# Reading a minibinder interface, change by change

The target is 2-amino-4-hydroxy-6-hydroxymethyldihydropteridine pyrophosphokinase.

Target sequence: MAAKVSAFIGIGANLGDARVQVEQALAALARLPQSRLTAQSRLFRTAPVDAGGDDFINAVARIETELPAPALLEQLQALELAAGRERPFRNAPRTLDLDLLLYGDQVIDTPALTVPHPRLAQRAFALIPLLQIDPFISIPGHGAAHQFVPRVADQAITKL

Starting binder sequence: EDLIEKFFELERKYLKGDFDDDDREEALDLFDEIIDGFSSGEIDPEYANDARDANELYKQRRR

This is the structural model for those sequences.
């Protein structure tokens, strides 16, 4: 039996019905092959990078999976693509982002995949929801994730 | 101040494997209150020091 790994997935959407998009993504993650959803954060609202965009809805999910990290990434990319086929018009804002934040205690650095996600400790919209499901989680190579909260304290984020 | 101390006491329970759902809810409540203080632009130096000390324990456990 293949070893199971806890992987953490960052989820974001900012198109019209972003809460529905995030909730559908959580449901899809629960149905990934050889995988089981073991935790999910609350939903959070965050400001877009540019002043003209809609707010994002963000969450983090923990899944227990037998999939190797590259295979998991392929599954995440397939979910993003499926969500994109429902865009109402060309150049519409992205409907769904799925980021592999952590994959067990592994450090992966290949052209296709960087884990821990290189900006995890710099982004409140990933860091805060992650801490909500595992307040004492460590970021491999960097120590406890909660130590980075002061560095993102100026990024607006609201629990829903 | 007592909030920060309690938060890191719960972290020690977590590292020992003695961490239940009630502990988790308490840690989340403490964390939320602590980061509300950061939102006012005030970062308690005790938090930064205690986080650094806790991080050394994580490094020791990797051995």
């Amino acid at each position: 039996m293949a070893a199971k790994v806890s992987a953490f997935i960052g989820i974001g959407a900012n198109l019209g019905d972003a809460r529905v998009q995030v909730e559908q993504a959580l449901a899809a993650l629960a149905r990934l092959p050889q995988s089981r959803l073991t935790a999910q954060s609350r939903l959070f609202r965050t400001a877009p990078v540019d002043a003209g965009g809609d707010d994002f809805i963000n969450a983090v999910a923990r899944i227990e999976t037998e999939l190797p990290a590259p295979a998991l990434l392929e599954q995440l990319q397939a979910l993003e693509l499926a969500a994109g086929r429902e865009r109402p018009f060309r150049n519409a804002p992205r409907t769904l982002d799925l980021d592999l934040l952590l994959y067990g205690d592994q450090v992966i650095d290949t052209p296709a995949l960087t884990v821990p996600h290189p900006r995890l400790a710099q982004r409140a919209f990933a860091l805060i929801p992650l801490l909500q499901i595992d307040p004492f989680i460590s970021i491999p190579g960097h120590g406890a994730a909660h130590q980075f909260v002061p560095r993102v304290a100026d990024q607006a984020i609201t629990k829903l | 101040e007592d909030l920060i101390e309690k938060f890191f006491e719960l972290e020690r329970k977590y590292l020992k494997g003695d961490f239940d759902d009630d502990d988790r809810e308490e840690a989340l409540d403490l964390f939320d209150e602590i980061i509300d203080g950061f939102s006012s632009g005030e970062i308690d130096p005790e938090y930064a020091n205690d986080a650094r000390d806790a991080n050394e324990l994580y490094k020791q456990r990797r051995r």

Every structure and binding outcome described here comes from computational prediction, not from measurement.

## F7->Y

Does F7->Y, in the binder's first helix, enhance binding to the target?

Prediction: No, binding is essentially unaltered.

Binder F7 rests against target F136. Tyrosine keeps the aromatic ring and that contact, while also touching target P135 and hydrogen bonding to its backbone. The extra bond brings no clear benefit, perhaps because the new hydroxyl must give up water to form it. The starting sequence remains the best design so far.

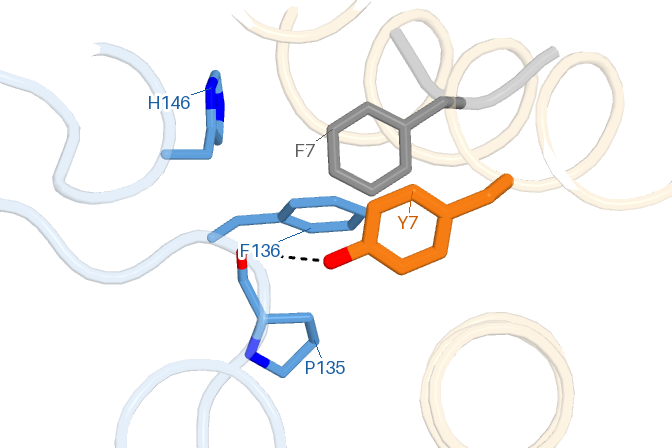
F7->Y beside target P135, F136 and H146, with the old side chain in gray, the new one in orange and target residues in blue. In every panel, a dashed line is a polar contact in that particular model; the discussion ignores those that don't recur across predictions.

## R24->V + I43->L

In what direction, if any, would R24->V + I43->L move binding?

Prediction: Downward.

Binder R24, in the second helix, has no consistent target partner, while I43, in the following loop, lies against target P150. The variant cannot be placed reliably on the target, so there are no new contacts to compare. Valine removes a charge and suits helices less well than arginine, but either change could be responsible. Neither is kept.

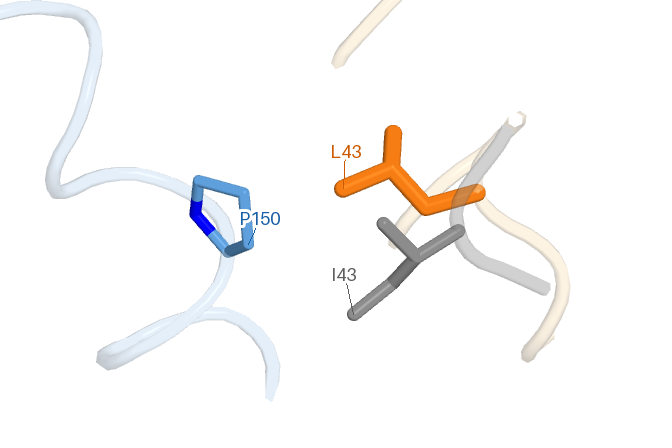
I43->L near target P150, with the variant overlaid on the earlier design's pose.

## E11->K + I43->L

Would E11->K + I43->L hurt the binder's grip on the target?

Prediction: Yes, it would weaken binding.

Binder E11, in the first helix, touches target F136 and H146 and hydrogen bonds to the histidine. Lysine reverses its charge and cannot accept a hydrogen bond as glutamate does, while leucine reshapes the loop side chain facing target P150. Losing glutamate is a plausible cause, although this pair of changes yields no dependable bound structure to show it. Both are dropped.

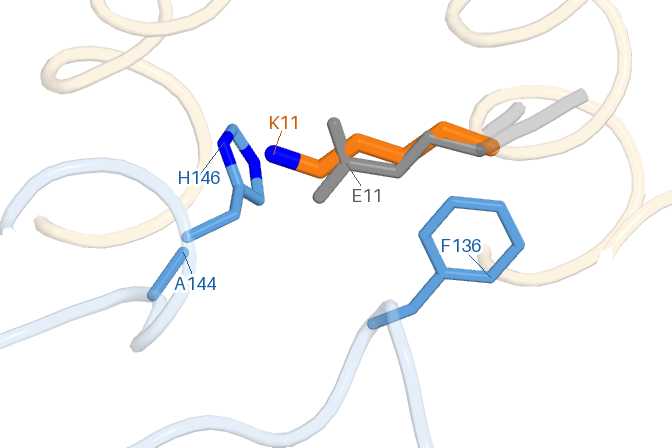
E11->K with target F136, A144 and H146.

## F19->I

Does F19->I impair binding to the target?

Prediction: No, binding is left about intact.

Binder F19 sits in the loop after the first helix and leans on target F136. Isoleucine does the same, suggesting that a nonpolar side chain can serve here without a ring. Elsewhere, binder Y58 trades its contact with target A144 for one with G143. With no clear gain, F19 stays.

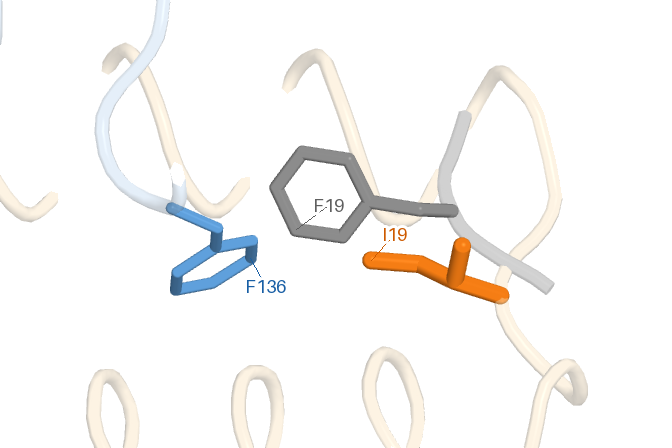
F19->I next to target F136.

## Y14->D + F31->Y

Up, down or flat: how does Y14->D + F31->Y affect binding?

Prediction: Down.

Binder Y14, in the first helix, meets target F136, and binder F31, in the second, meets target L131. Both changes bring more polar chemistry to these nonpolar partners, a charge in one case and a hydroxyl in the other. Burying such groups may be costly, but the variant's position on the target is uncertain and the two effects cannot be separated. The pair is set aside.

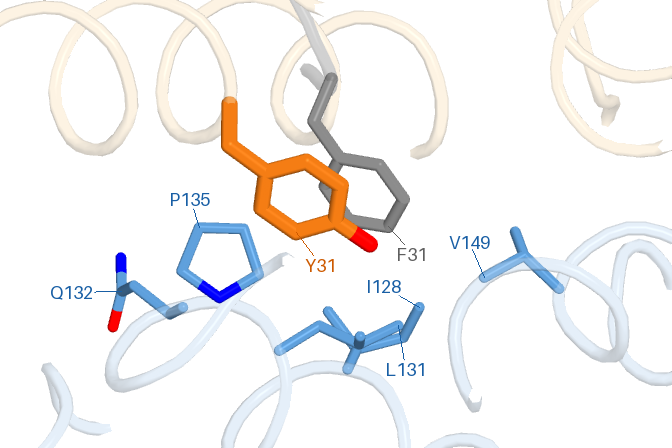
F31->Y among target I128, L131, Q132, P135 and V149.

## F31->M

Put plainly, does F31->M help or harm binding?

Prediction: It helps.

Methionine preserves the contact that binder F31 makes with target L131 and also reaches P135. Farther along the second helix, binder F38 picks up target A153. A flexible nonpolar chain probably fits this patch more easily than a rigid ring. This variant becomes the best design so far, and M31 is carried forward.

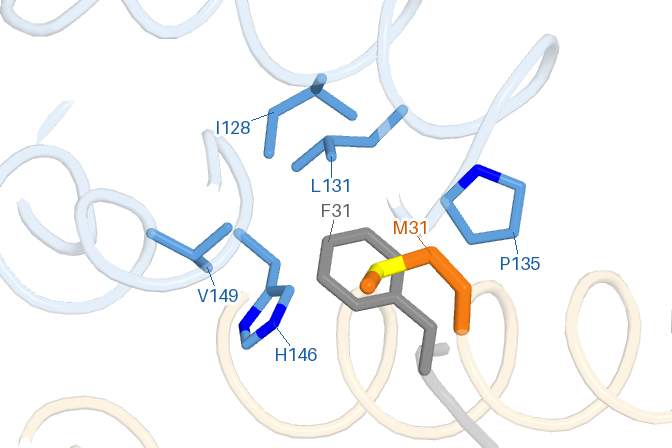
F31->M among target I128, L131, P135, H146 and V149.

## Y14->L

Does Y14->L enhance binding over the best design so far?

Prediction: No, binding is much the same.

Leucine takes over the contact between binder Y14 and target F136, though the binder shifts on the target and its F38 loses touch with target A153. Nonpolar bulk seems sufficient at position 14, even without tyrosine's ring and hydroxyl. The change is not adopted.

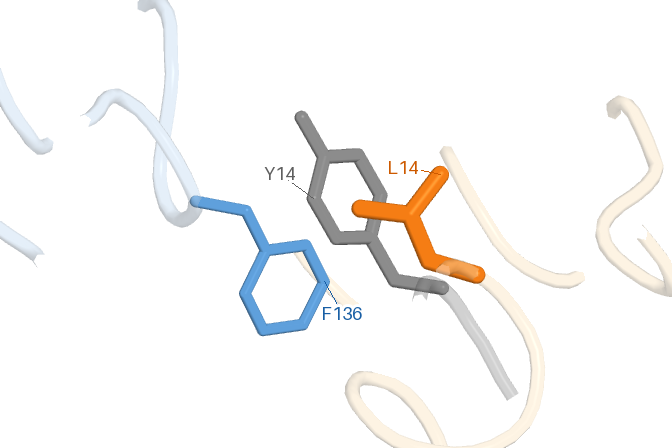
Y14->L beside target F136.

## F8->S

Which way, if at all, would F8->S move binding?

Prediction: Neither way; it roughly stays put.

Binder F8, in the first helix, lies against target H146, whereas the small, polar serine finds no lasting partner. Binder I43 also loses target P150 and A153, and binder Y47 loses its hydrogen bond to the backbone of target H146. These losses do not explain the level outcome. F8 is retained.

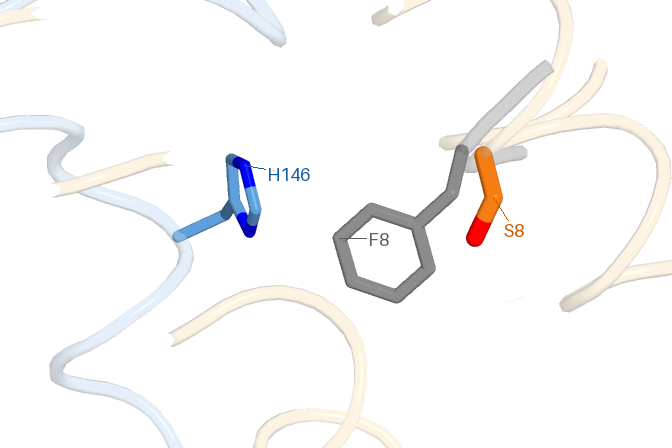
F8->S beside target H146.

## F38->K

Would F38->K loosen the binder's hold on the target?

Prediction: No, binding should hold about steady.

Binder F38, in the second helix, covers target V149 and A153. Lysine keeps the A153 contact and hydrogen bonds to the backbones of target A153 and Q155. Its amino group suits backbone carbonyls, so these bonds may offset the lost ring packing. The exchange offers no clear advantage, and F38 stays.

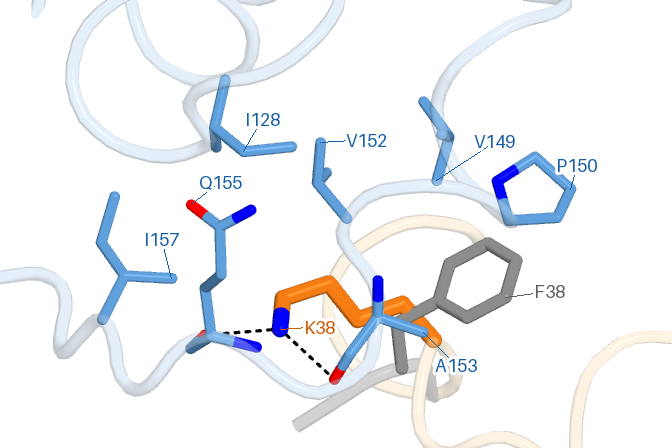
F38->K with nearby target residues including V149, A153 and Q155.

## E11->G + L28->F

Does E11->G + L28->F impair binding?

Prediction: Yes, binding is severely impaired.

Glycine removes the side chain through which binder E11 engages target F136 and H146, and it tends to destabilize helices. In the second helix, binder L28 touches target P135, where a bulkier phenylalanine might crowd the interface. No trustworthy bound arrangement emerges, so either or both could be at fault. The pair is discarded.

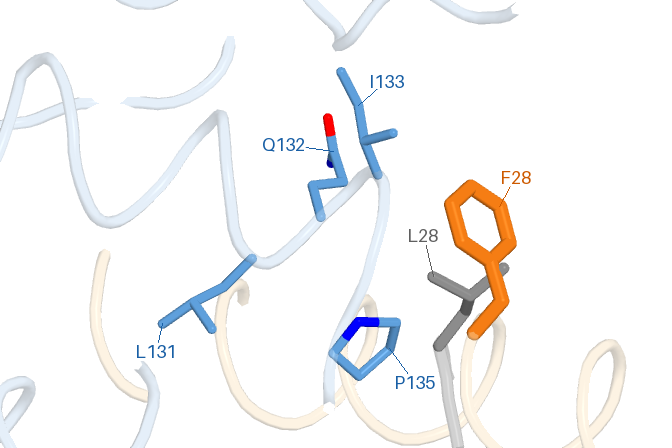
L28->F near target L131, Q132, I133 and P135.

## S39->I

Is binding up, down or flat with S39->I?

Prediction: Up.

Binder S39, near the end of the second helix, makes no persistent contact with the target. Isoleucine reaches target I157, pairing two branched nonpolar side chains. That appears to outweigh the contacts lost between binder I43 and target P150 and A153, and between binder A51 and target Q147. I39 joins M31 in the best design so far.

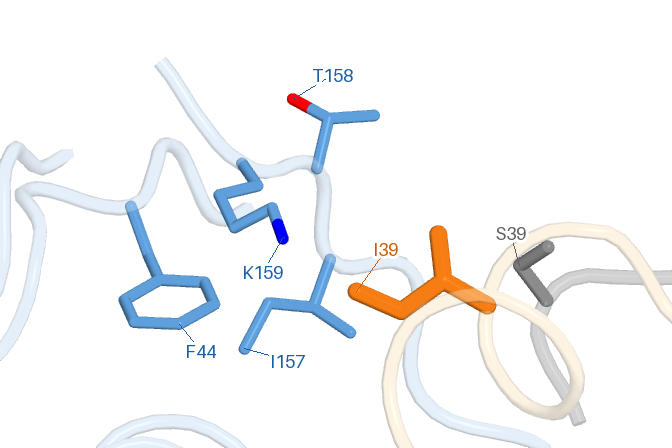
S39->I with target F44, I157, T158 and K159.

## E11->R

Does E11->R help or harm binding?

Prediction: It harms.

Like binder E11, arginine touches target F136 and H146 and hydrogen bonds to H146. The only contact lost is between binder F7 and target P135, so the contacts explain little. The site may prefer glutamate's shorter reach or negative charge, which would also fit the variants containing lysine and glycine. E11 stays.

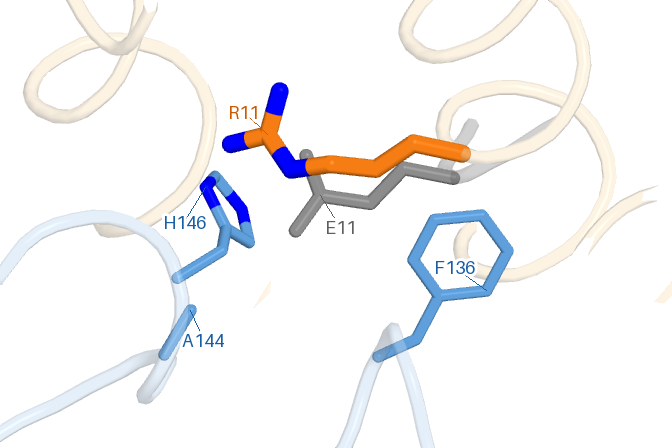
E11->R with target F136, A144 and H146.

## I43->L + D50->L

Does I43->L + D50->L enhance binding?

Prediction: Yes, it enhances binding.

In the best design so far, binder I43 no longer has a stable target contact, and leucine restores the one with target P150. Binder F38, I39 and A51 also gain target I157, K159 and Q147, respectively. Binder position 50, in the third helix, has no regular partner before or after, although leucine favors a helix more than aspartate does and might help indirectly.

Neither change can take the credit alone, especially since I43->L also appears in two variants predicted to bind less well. Both are carried forward with M31 and I39.

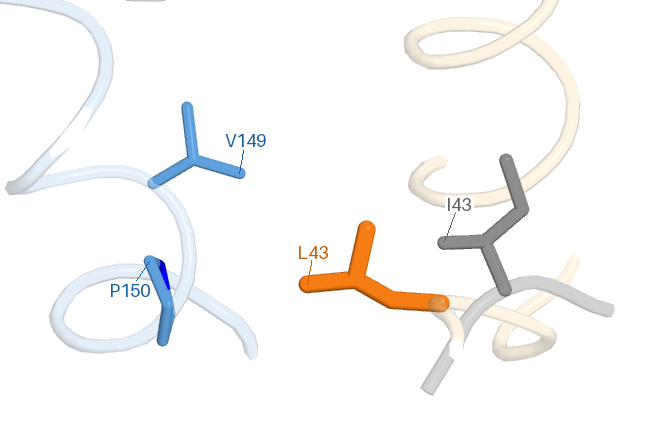
I43->L near target V149 and P150.

## E11->R + N55->V

In what direction, if any, would E11->R + N55->V shift binding?

Prediction: Downward.

Arginine again keeps the contacts of binder E11. Binder N55, in the third helix, hydrogen bonds to target Q147 and the backbone of A144; valine's side chain cannot form such bonds and disengages. Binder L50 gains a backbone hydrogen bond to target H146, but binder Y47 loses its own bond to that residue and its contact with target V149, and binder L43 leaves target P150.

Because E11->R alone is already unfavorable, the cost of N55->V remains uncertain. Neither is kept.

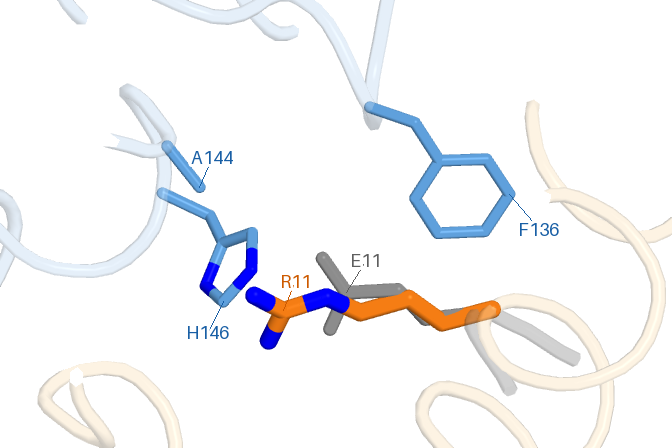
E11->R beside target F136, A144 and H146.

## F8->T

Would F8->T hurt the binder's grip?

Prediction: Yes, it would weaken binding.

Threonine gives up the contact between binder F8 and target H146, and binder Y58 loses its hydrogen bond to the backbone of target F136. Losing the ring cannot be the whole explanation, since serine is tolerated in an earlier design. Threonine's branching next to the backbone may disturb the helix, or the intervening changes may make F8 matter more. F8 stays.

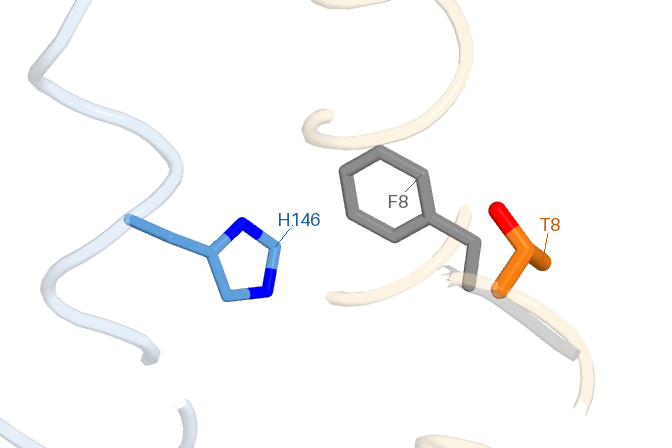
F8->T next to target H146.

## I35->V

Does I35->V impair binding to the target?

Prediction: Yes, binding is impaired.

Binder I35, in the second helix, spans target I128 and Q132. Valine, one carbon smaller, reaches only I128. Binder F38 gains a contact with target A124, but this apparently does not make up for filling the space at position 35 less fully. I35 is retained.

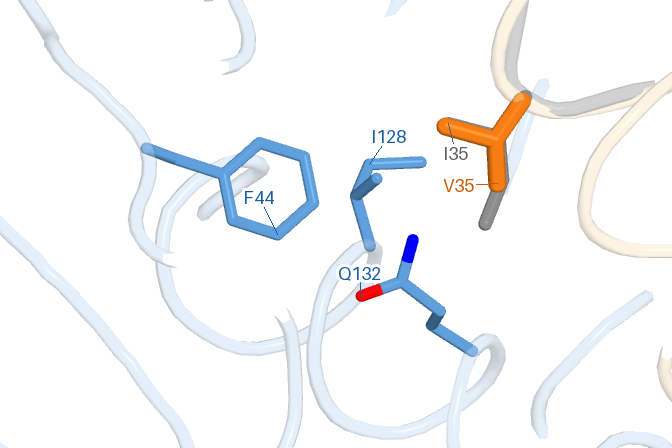
I35->V with target F44, I128 and Q132.

## F31->M + S39->I + I43->L + D50->L

The best design overall carries these four changes and is predicted to bind far better than the starting binder, with a confidently modelled interface.

Final sequence: EDLIEKFFELERKYLKGDFDDDDREEALDLMDEIIDGFISGELDPEYANLARDANELYKQRRR

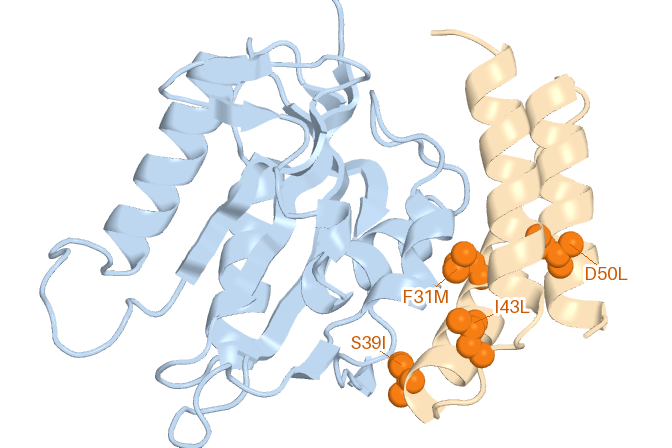
The whole final complex, with the target in pale blue, the binder in pale orange and the side chains from F31->M + S39->I + I43->L + D50->L as orange spheres.

## What this target wants from a binder

The predictions favor surrounding target F136 with mostly nonpolar side chains, here binder F7, L10, Y14, F19 and A27. There is some latitude: tyrosine at 7, leucine at 14 and isoleucine at 19 are each tolerated. Binder position 11 favors glutamate, hydrogen bonded to target H146, and phenylalanine is the safer choice at 8.

Along the binder's second helix, they favor flexible methionine at 31 against target L131 and P135, isoleucine at 35 against target I128 and Q132, and isoleucine at 39 against target I157. Position 38 accepts either a packing ring or a lysine that bonds to the target backbone. Leucines at binder 43 and 50 are favored together, with only L43 touching the target.

Polar contacts complete the modelled interface, although their individual worth is untested. Binder D32 and D36 form salt bridges with target K159, and binder Y47, N55 and Y58 hydrogen bond to the target backbone.

The predictions argue against arginine at binder position 11, threonine at 8 and valine at 35. Lysine or glycine at 11, aspartate at 14, valine at 24 or 55, phenylalanine at 28 and tyrosine at 31 also call for caution, though each appears only alongside another change.